Scientist: The target is a bacterial antitoxin, possibly just one domain of it: MRWQDHIVATPDTLHGSPRFKGTRIPVSVVLDNLAAGLSPEELYADYPTLPKEAIPAALAYAAELARDRIVPIPAT

The starting binder is a nanobody, numbered sequentially along its chain: QVQLQESGGGLVQPGGSLRLSCAASGTTVSTNNMGWYRQAPGKERELVASILKYGTIYYAESVEGRFTISRDNVKNTLYLQMNSLKPEDTAMYYCRDIYTSSWGQGTQVTVSS

Structure prediction before any mutation:
């Protein structure tokens, strides 16, 4: 899984927060809802513009952060 | 026991405004992931806006720029300010506490001339 294909950060969108490419959905929205107990099925139903790779990508990104405090985020 | 009670729906002309309220008891609006959903006749229920535990807000594209979600910690109440209403916004509106998976009874919003 290459999370970098799905996650971007740009200064002019969401104050540079990591988001899913082509959306205004922050990665934190996916992670926070999973932590609150929202099922993957409900998550994709509530946020239909998410790519099908959103959950794997968010988890891979978070796992990299857990190992390494400095993670370059694509602008494109 | 978690209870969510919506109010503020009604009949309004296109271009008008309404403010929905969701009064909560048995749960804390300011510390839970909260959302407003709507269901139009013949359609599936859809998320309209959410405000998450740490304050992150999301809007569906169809309402971005027109609707504003907010909460009042003192009143333990979730709000949805709906401006520039369109006939397509006609639906039953529900508030939901994601953590407890609790739903309100809904309040009807009808946008018609």

The structures are computed, and every effect on binding is a prediction rather than a measurement.

The first candidate is S50F/Y99N. The binder's S50, in CDR2, hydrogen-bonds to target Y47, while Y99, in CDR3, grazes target A36. Is it an upgrade or a downgrade?

Colleague: A large predicted downgrade, with no reliable docking. Phenylalanine cannot make serine's hydrogen bond, but either swap could be responsible.

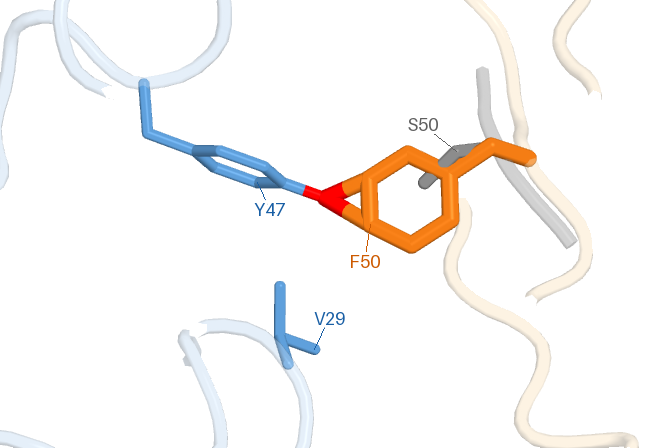
S50F near target V29 and Y47, with the old side chain gray, the new one orange and target residues blue. These views use one predicted model apiece and draw its polar contacts as dashes; some don't hold up in repeat predictions, and the text doesn't count them.

Scientist: R96, in the binder's CDR3, forms a salt bridge with target E42. Is R96L a gain or a loss?

Colleague: Seemingly a heavy loss, and the modelled pose becomes uncertain. Leucine has no charge to offer this acidic patch, which suggests the salt bridge is an anchor.

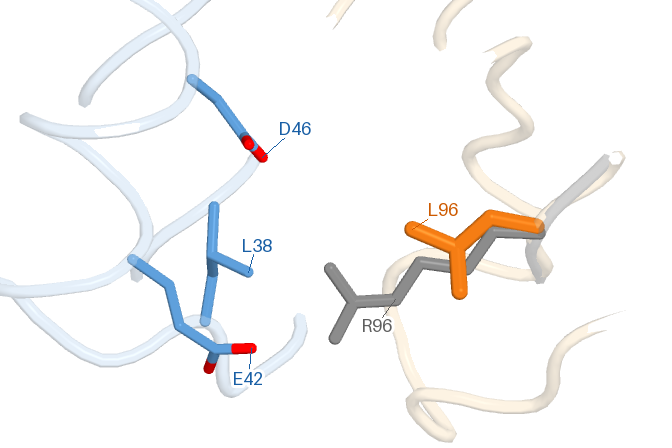
R96L overlaid on the earlier pose, with target L38, E42 and D46.

Scientist: Suppose S50F comes alone, replacing the serine bonded to target Y47. What happens to binding?

Colleague: Predicted binding decreases sharply, again without a trustworthy pose. This swap suffices to upset the starting design, perhaps because the ring fits poorly among its present neighbours.

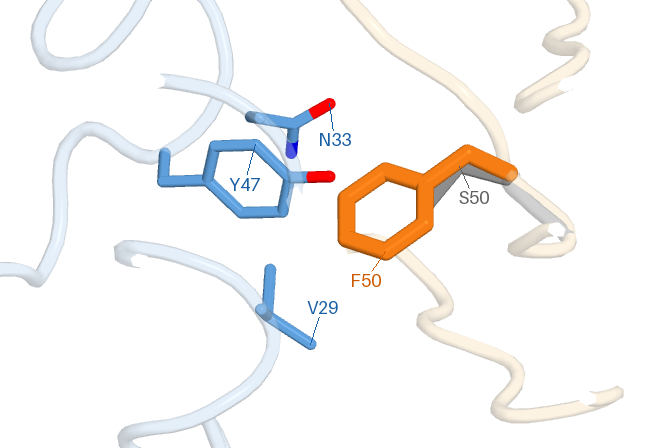
S50F overlaid on the earlier pose, with target V29, N33 and Y47.

Scientist: The binder's L52, in CDR2, rests against target V29, and Y99 brushes target A36. Is binding gained or reduced with L52S/Y99N?

Colleague: Gained, by prediction, making this the running best. S52 lightly touches target D32, and N99 still brushes A36. The binder's Y54 now packs against D32 and its R96 also pairs with target D46, although the hydrogen bond between binder N33 and target N33 disappears. Smaller side chains may let the loops settle differently, but neither swap can be singled out.

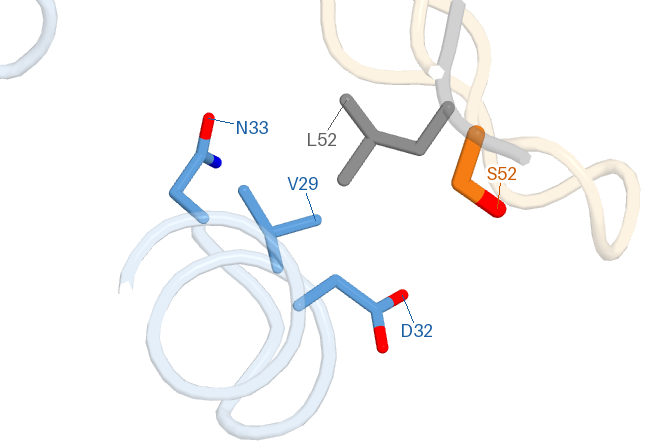
L52S with target V29, D32 and N33.

Scientist: In that design, the binder's N33, in CDR1, skims target D32, N33 and A36, and Y54 lies against D32. Is N33Y/Y54R an upgrade or a downgrade?

Colleague: A steep downgrade in the prediction, with no dependable pose. Arginine might seem a natural partner for D32, but it replaces a packed ring, and tyrosine at 33 may crowd the target's helix.

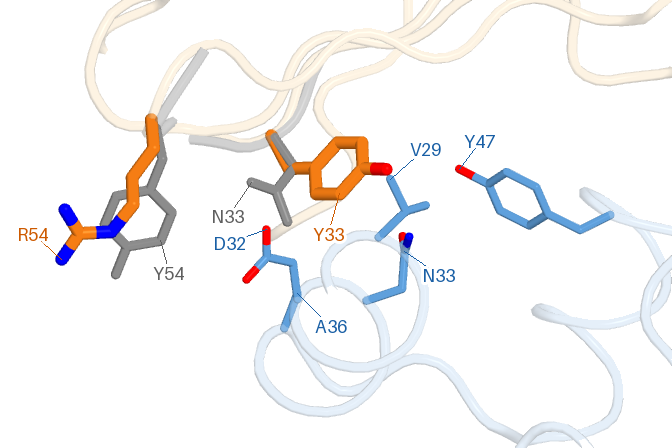
N33Y/Y54R overlaid on the earlier pose, with target V29, D32, N33, A36 and Y47.

Scientist: Is S50I/N99H a gain or a loss? The binder's S50 still bonds to target Y47, and N99 just reaches target A36.

Colleague: Seemingly a major loss, with the computed placement unclear. Isoleucine's branched shape may fit badly, or histidine may disturb CDR3; the pair leaves that open.

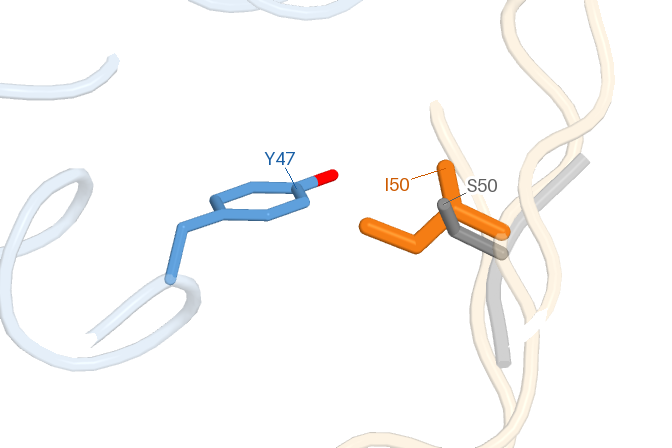
S50I with target Y47.

Scientist: Take Y54T/N99S, replacing the binder's ring on target D32 and its light touch on target A36. What happens to binding?

Colleague: Predicted binding decreases. T54 hydrogen-bonds to D32, and S99 still grazes A36. The binder's S52 also bonds to and packs against D32, and its T56 bonds to target S28. Extra hydrogen bonds need not help, since polar groups give up water to form them, and they may not repay the lost ring.

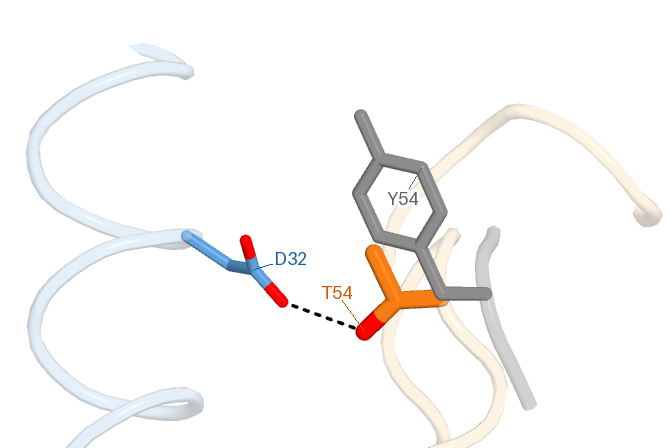
Y54T with target D32.

Scientist: The binder's V29, in CDR1, and I57, in CDR2, have no lasting contact with the target. Is binding gained or reduced with V29I/I57T?

Colleague: Gained, in the model, and this becomes the running best. Neither new residue holds a steady contact either, so the contacts don't explain it. An effect on loop shape is possible.

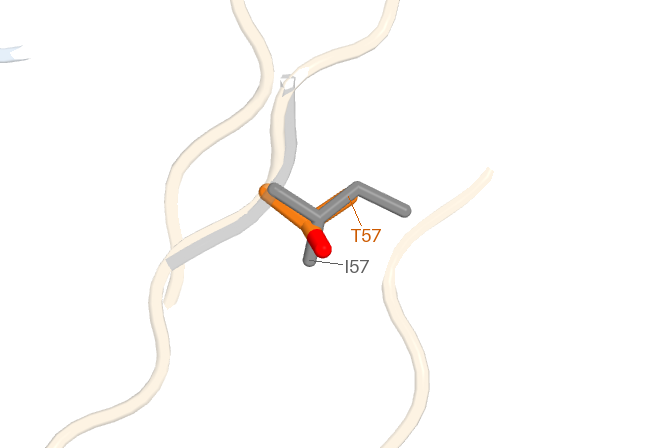
I57T, with no target residue near enough to draw.

Scientist: In the binder's CDR2, Y54 leans on target D32, and Y58 on target I25 and Y47. Is Y54F/Y58D an upgrade or a downgrade?

Colleague: A severe predicted downgrade, with no convincing pose. Phenylalanine drops only a hydroxyl, whereas aspartate trades a ring for a charge beside nonpolar surface. I suspect Y58D, though it isn't isolated.

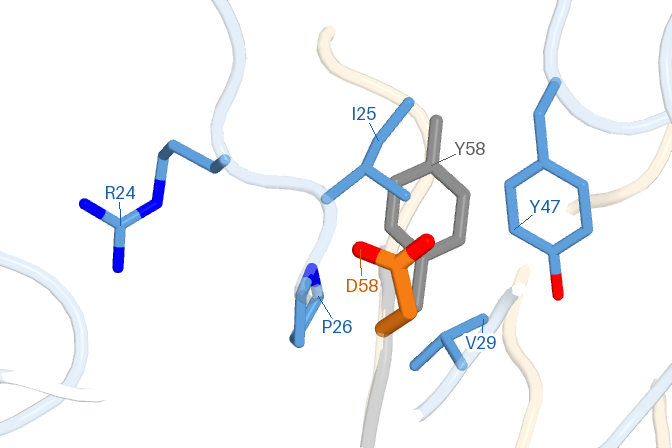
Y58D overlaid on the earlier pose, with target R24, I25, P26, V29 and Y47.

Scientist: The binder's R96 now pairs with target E42 and D46, while Y54 covers target D32. Is Y54G/R96S a gain or a loss?

Colleague: Seemingly a big loss; no clear pose is predicted. Both the ring and the positive charge go. Together with R96L, this is consistent with the acidic patch needing a positive partner.

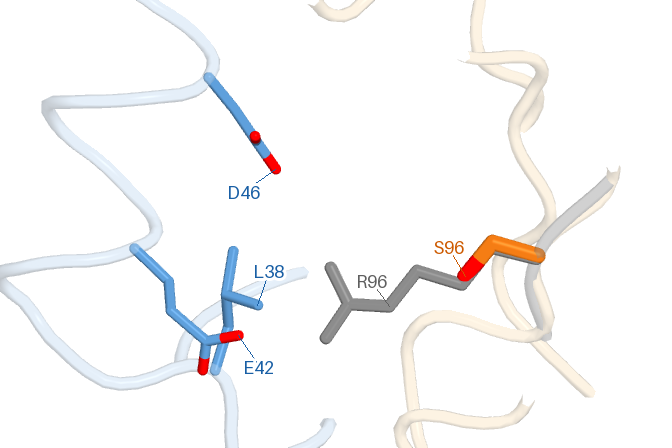
R96S overlaid on the earlier pose, with target L38, E42 and D46.

Scientist: The binder's I98, in CDR3, grazes target N33 and L38, and S50 bonds to target Y47. What happens to binding with S50L/I98H?

Colleague: It is expected to decrease greatly, and the docking is unresolved. Histidine may be too polar beside L38, or leucine the wrong shape at 50.

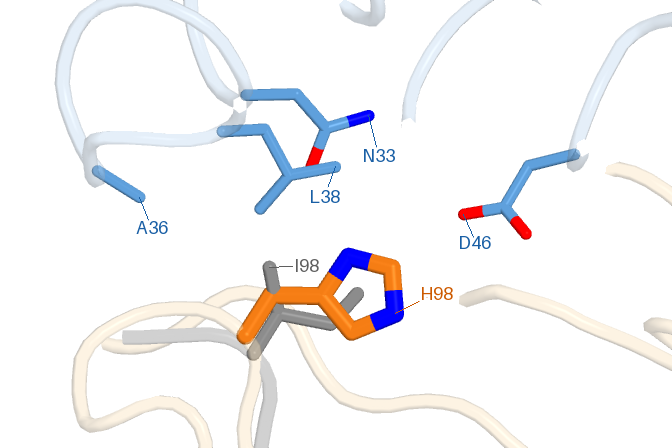
I98H with target N33, A36, L38 and D46.

Scientist: Is binding gained or reduced with T57I/Y58N? The binder's T57 has no steady partner, and Y58 sits against target I25 and Y47.

Colleague: Greatly reduced, by prediction. I57 makes no lasting contact, N58 keeps Y47 but loses I25, and the binder's R96 lets go of target D46. Asparagine is probably too small to span both residues, though undoing I57T may also cost something.

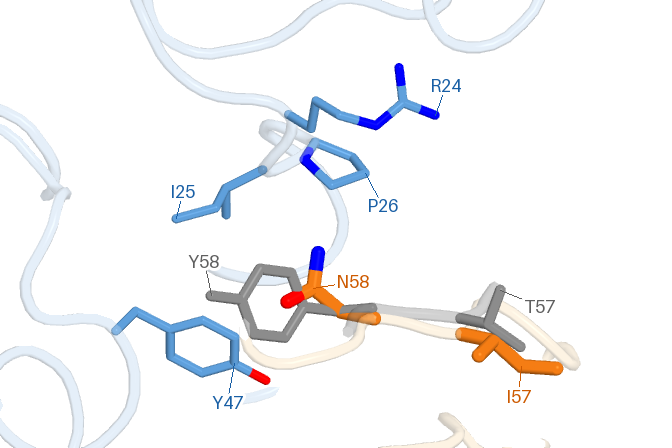
T57I/Y58N with target R24, I25, P26 and Y47.

Scientist: In the running best, the binder's N33 hydrogen-bonds to the backbone of target D32, and I98 brushes target N33 and L38. Is N33G/I98F an upgrade or a downgrade?

Colleague: A large computed downgrade. F98 packs against L38, but G33 has no steady contact. The binder also loses Y54's packing on D32 and R96's bridge to target D46. Local packing apparently cannot offset those losses.

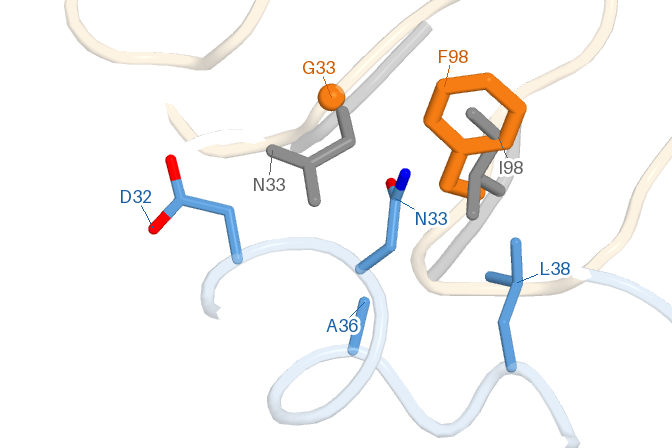
N33G/I98F with target D32, N33, A36 and L38.

Scientist: The binder's N99 only just meets target A36. Is N99K a gain or a loss?

Colleague: Seemingly a substantial loss, as modelled. K99 still grazes A36, and the binder's I98 now packs against target L38, but its N33 loses the backbone bond to target D32 and R96 loses target E42. The long, charged side chain may shift CDR3, so even a marginal position can matter.

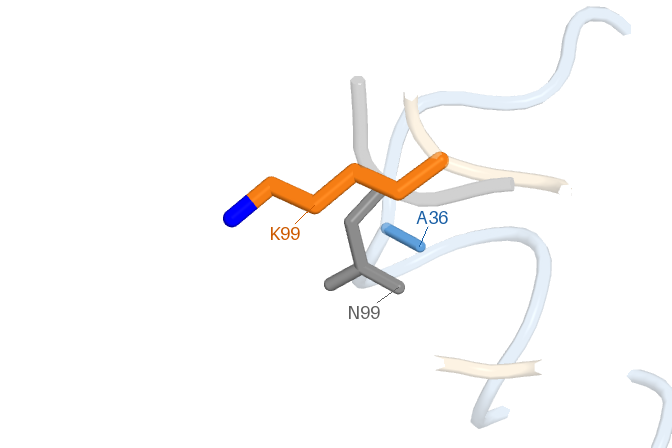
N99K with target A36.

Scientist: Consider Y54P/Y58D, replacing the binder's tyrosines on target D32 and on target I25 and Y47. What happens to binding?

Colleague: Predicted binding decreases steeply, with no credible pose. Two aromatic contacts go, and proline may distort CDR2. Both candidates carrying Y58D fare badly, but each also changes Y54.

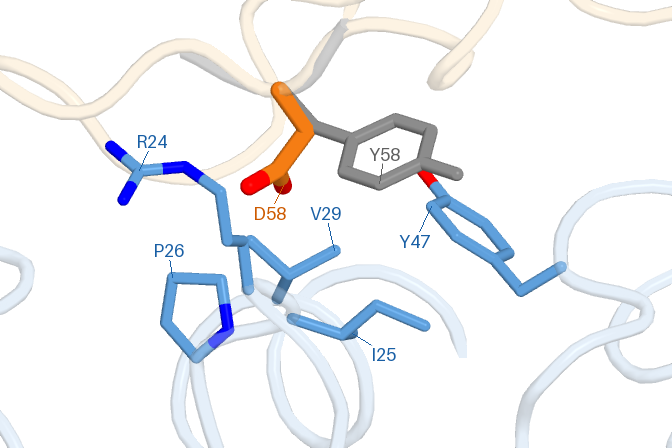
Y58D overlaid on the earlier pose, with target R24, I25, P26, V29 and Y47.

Scientist: Is binding gained or reduced with Y58H/N99S? The binder's Y58 contacts target I25 and Y47, and N99 skims target A36.

Colleague: Much reduced, in the prediction, and the pose is in doubt. A smaller, more polar ring may not replace tyrosine. However, N99S appears in an earlier losing candidate too, so it may share the blame.

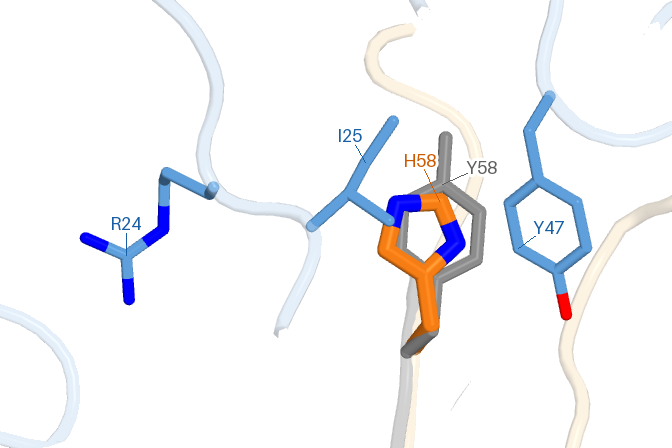
Y58H with target R24, I25 and Y47.

Scientist: The binder's N33 bonds to the backbone of target D32, which S52 lightly touches. Is N33L/S52D an upgrade or a downgrade?

Colleague: A predicted downgrade. L33 packs against target D32 and N33, but its side chain cannot hydrogen-bond. D52 puts a negative charge near D32, probably repelling it. The binder's Y54 also leaves D32, and R96 loses target E42.

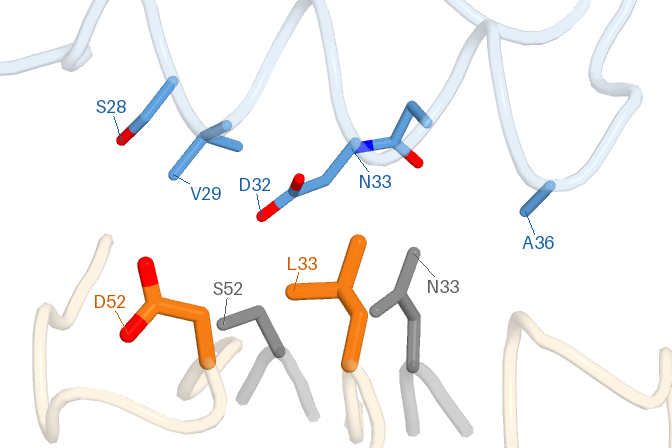
N33L/S52D with target S28, V29, D32, N33 and A36.

Scientist: Is S50F a gain or a loss on the running best, where the binder's S50 still bonds to target Y47?

Colleague: Seemingly a gain, and it is carried forward. F50 gives up that bond and packs against target V29 and N33, while the binder's Y58 adds packing on target R24. The same swap is predicted to harm the starting design, so context matters. L52 originally rested on target V29, and shrinking it may have made room for the ring, though the other retained swaps could contribute.

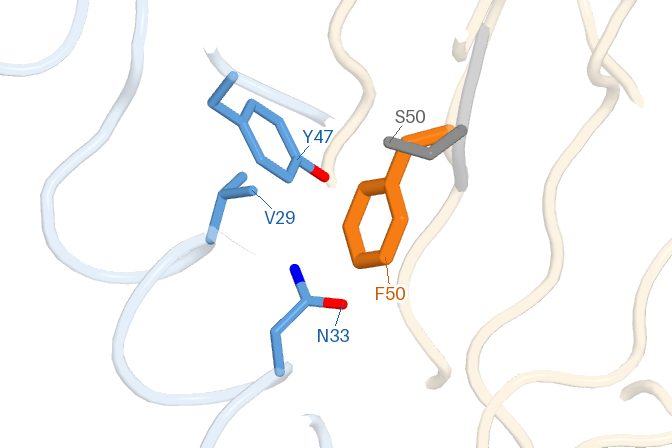
S50F with target V29, N33 and Y47.

Scientist: Which design is best overall?

Colleague: That one, carrying V29I/S50F/L52S/I57T/Y99N. It has a confidently modelled interface and is predicted to bind far better than the start: QVQLQESGGGLVQPGGSLRLSCAASGTTISTNNMGWYRQAPGKERELVAFISKYGTTYYAESVEGRFTISRDNVKNTLYLQMNSLKPEDTAMYYCRDINTSSWGQGTQVTVSS

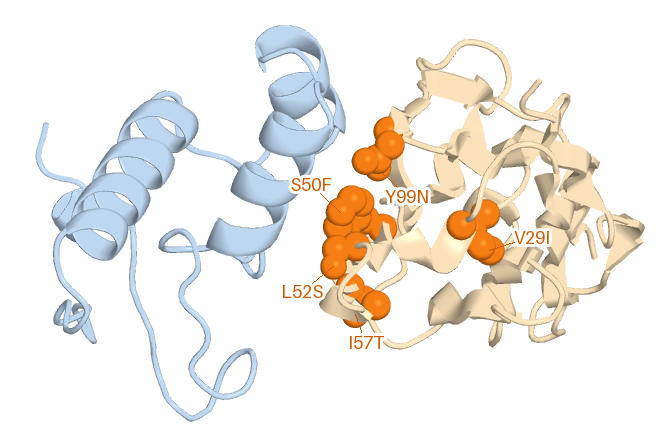
The final complex, with the target pale blue, the binder pale orange and side chains that differ from the start as orange spheres.

Scientist: What does this target want from a binder?

Colleague: The predictions favor arginine at binder position 96, facing target E42, and asparagine at 33, bonding to the backbone of target D32. They favor tyrosine at 54 against D32, and at 58 across target R24, I25 and Y47, although those positions change only in paired swaps. Phenylalanine at 50 suits target V29 and N33 in the background that includes a small serine at 52.

The binder's framework contributes through Y37, bonding to and packing on target D46, and L47, against target D46 and Y47; neither is varied. The predictions discourage removing the charge at 96 or putting lysine at 99 and, less certainly, shrinking the CDR2 tyrosines or placing an acid beside target D32.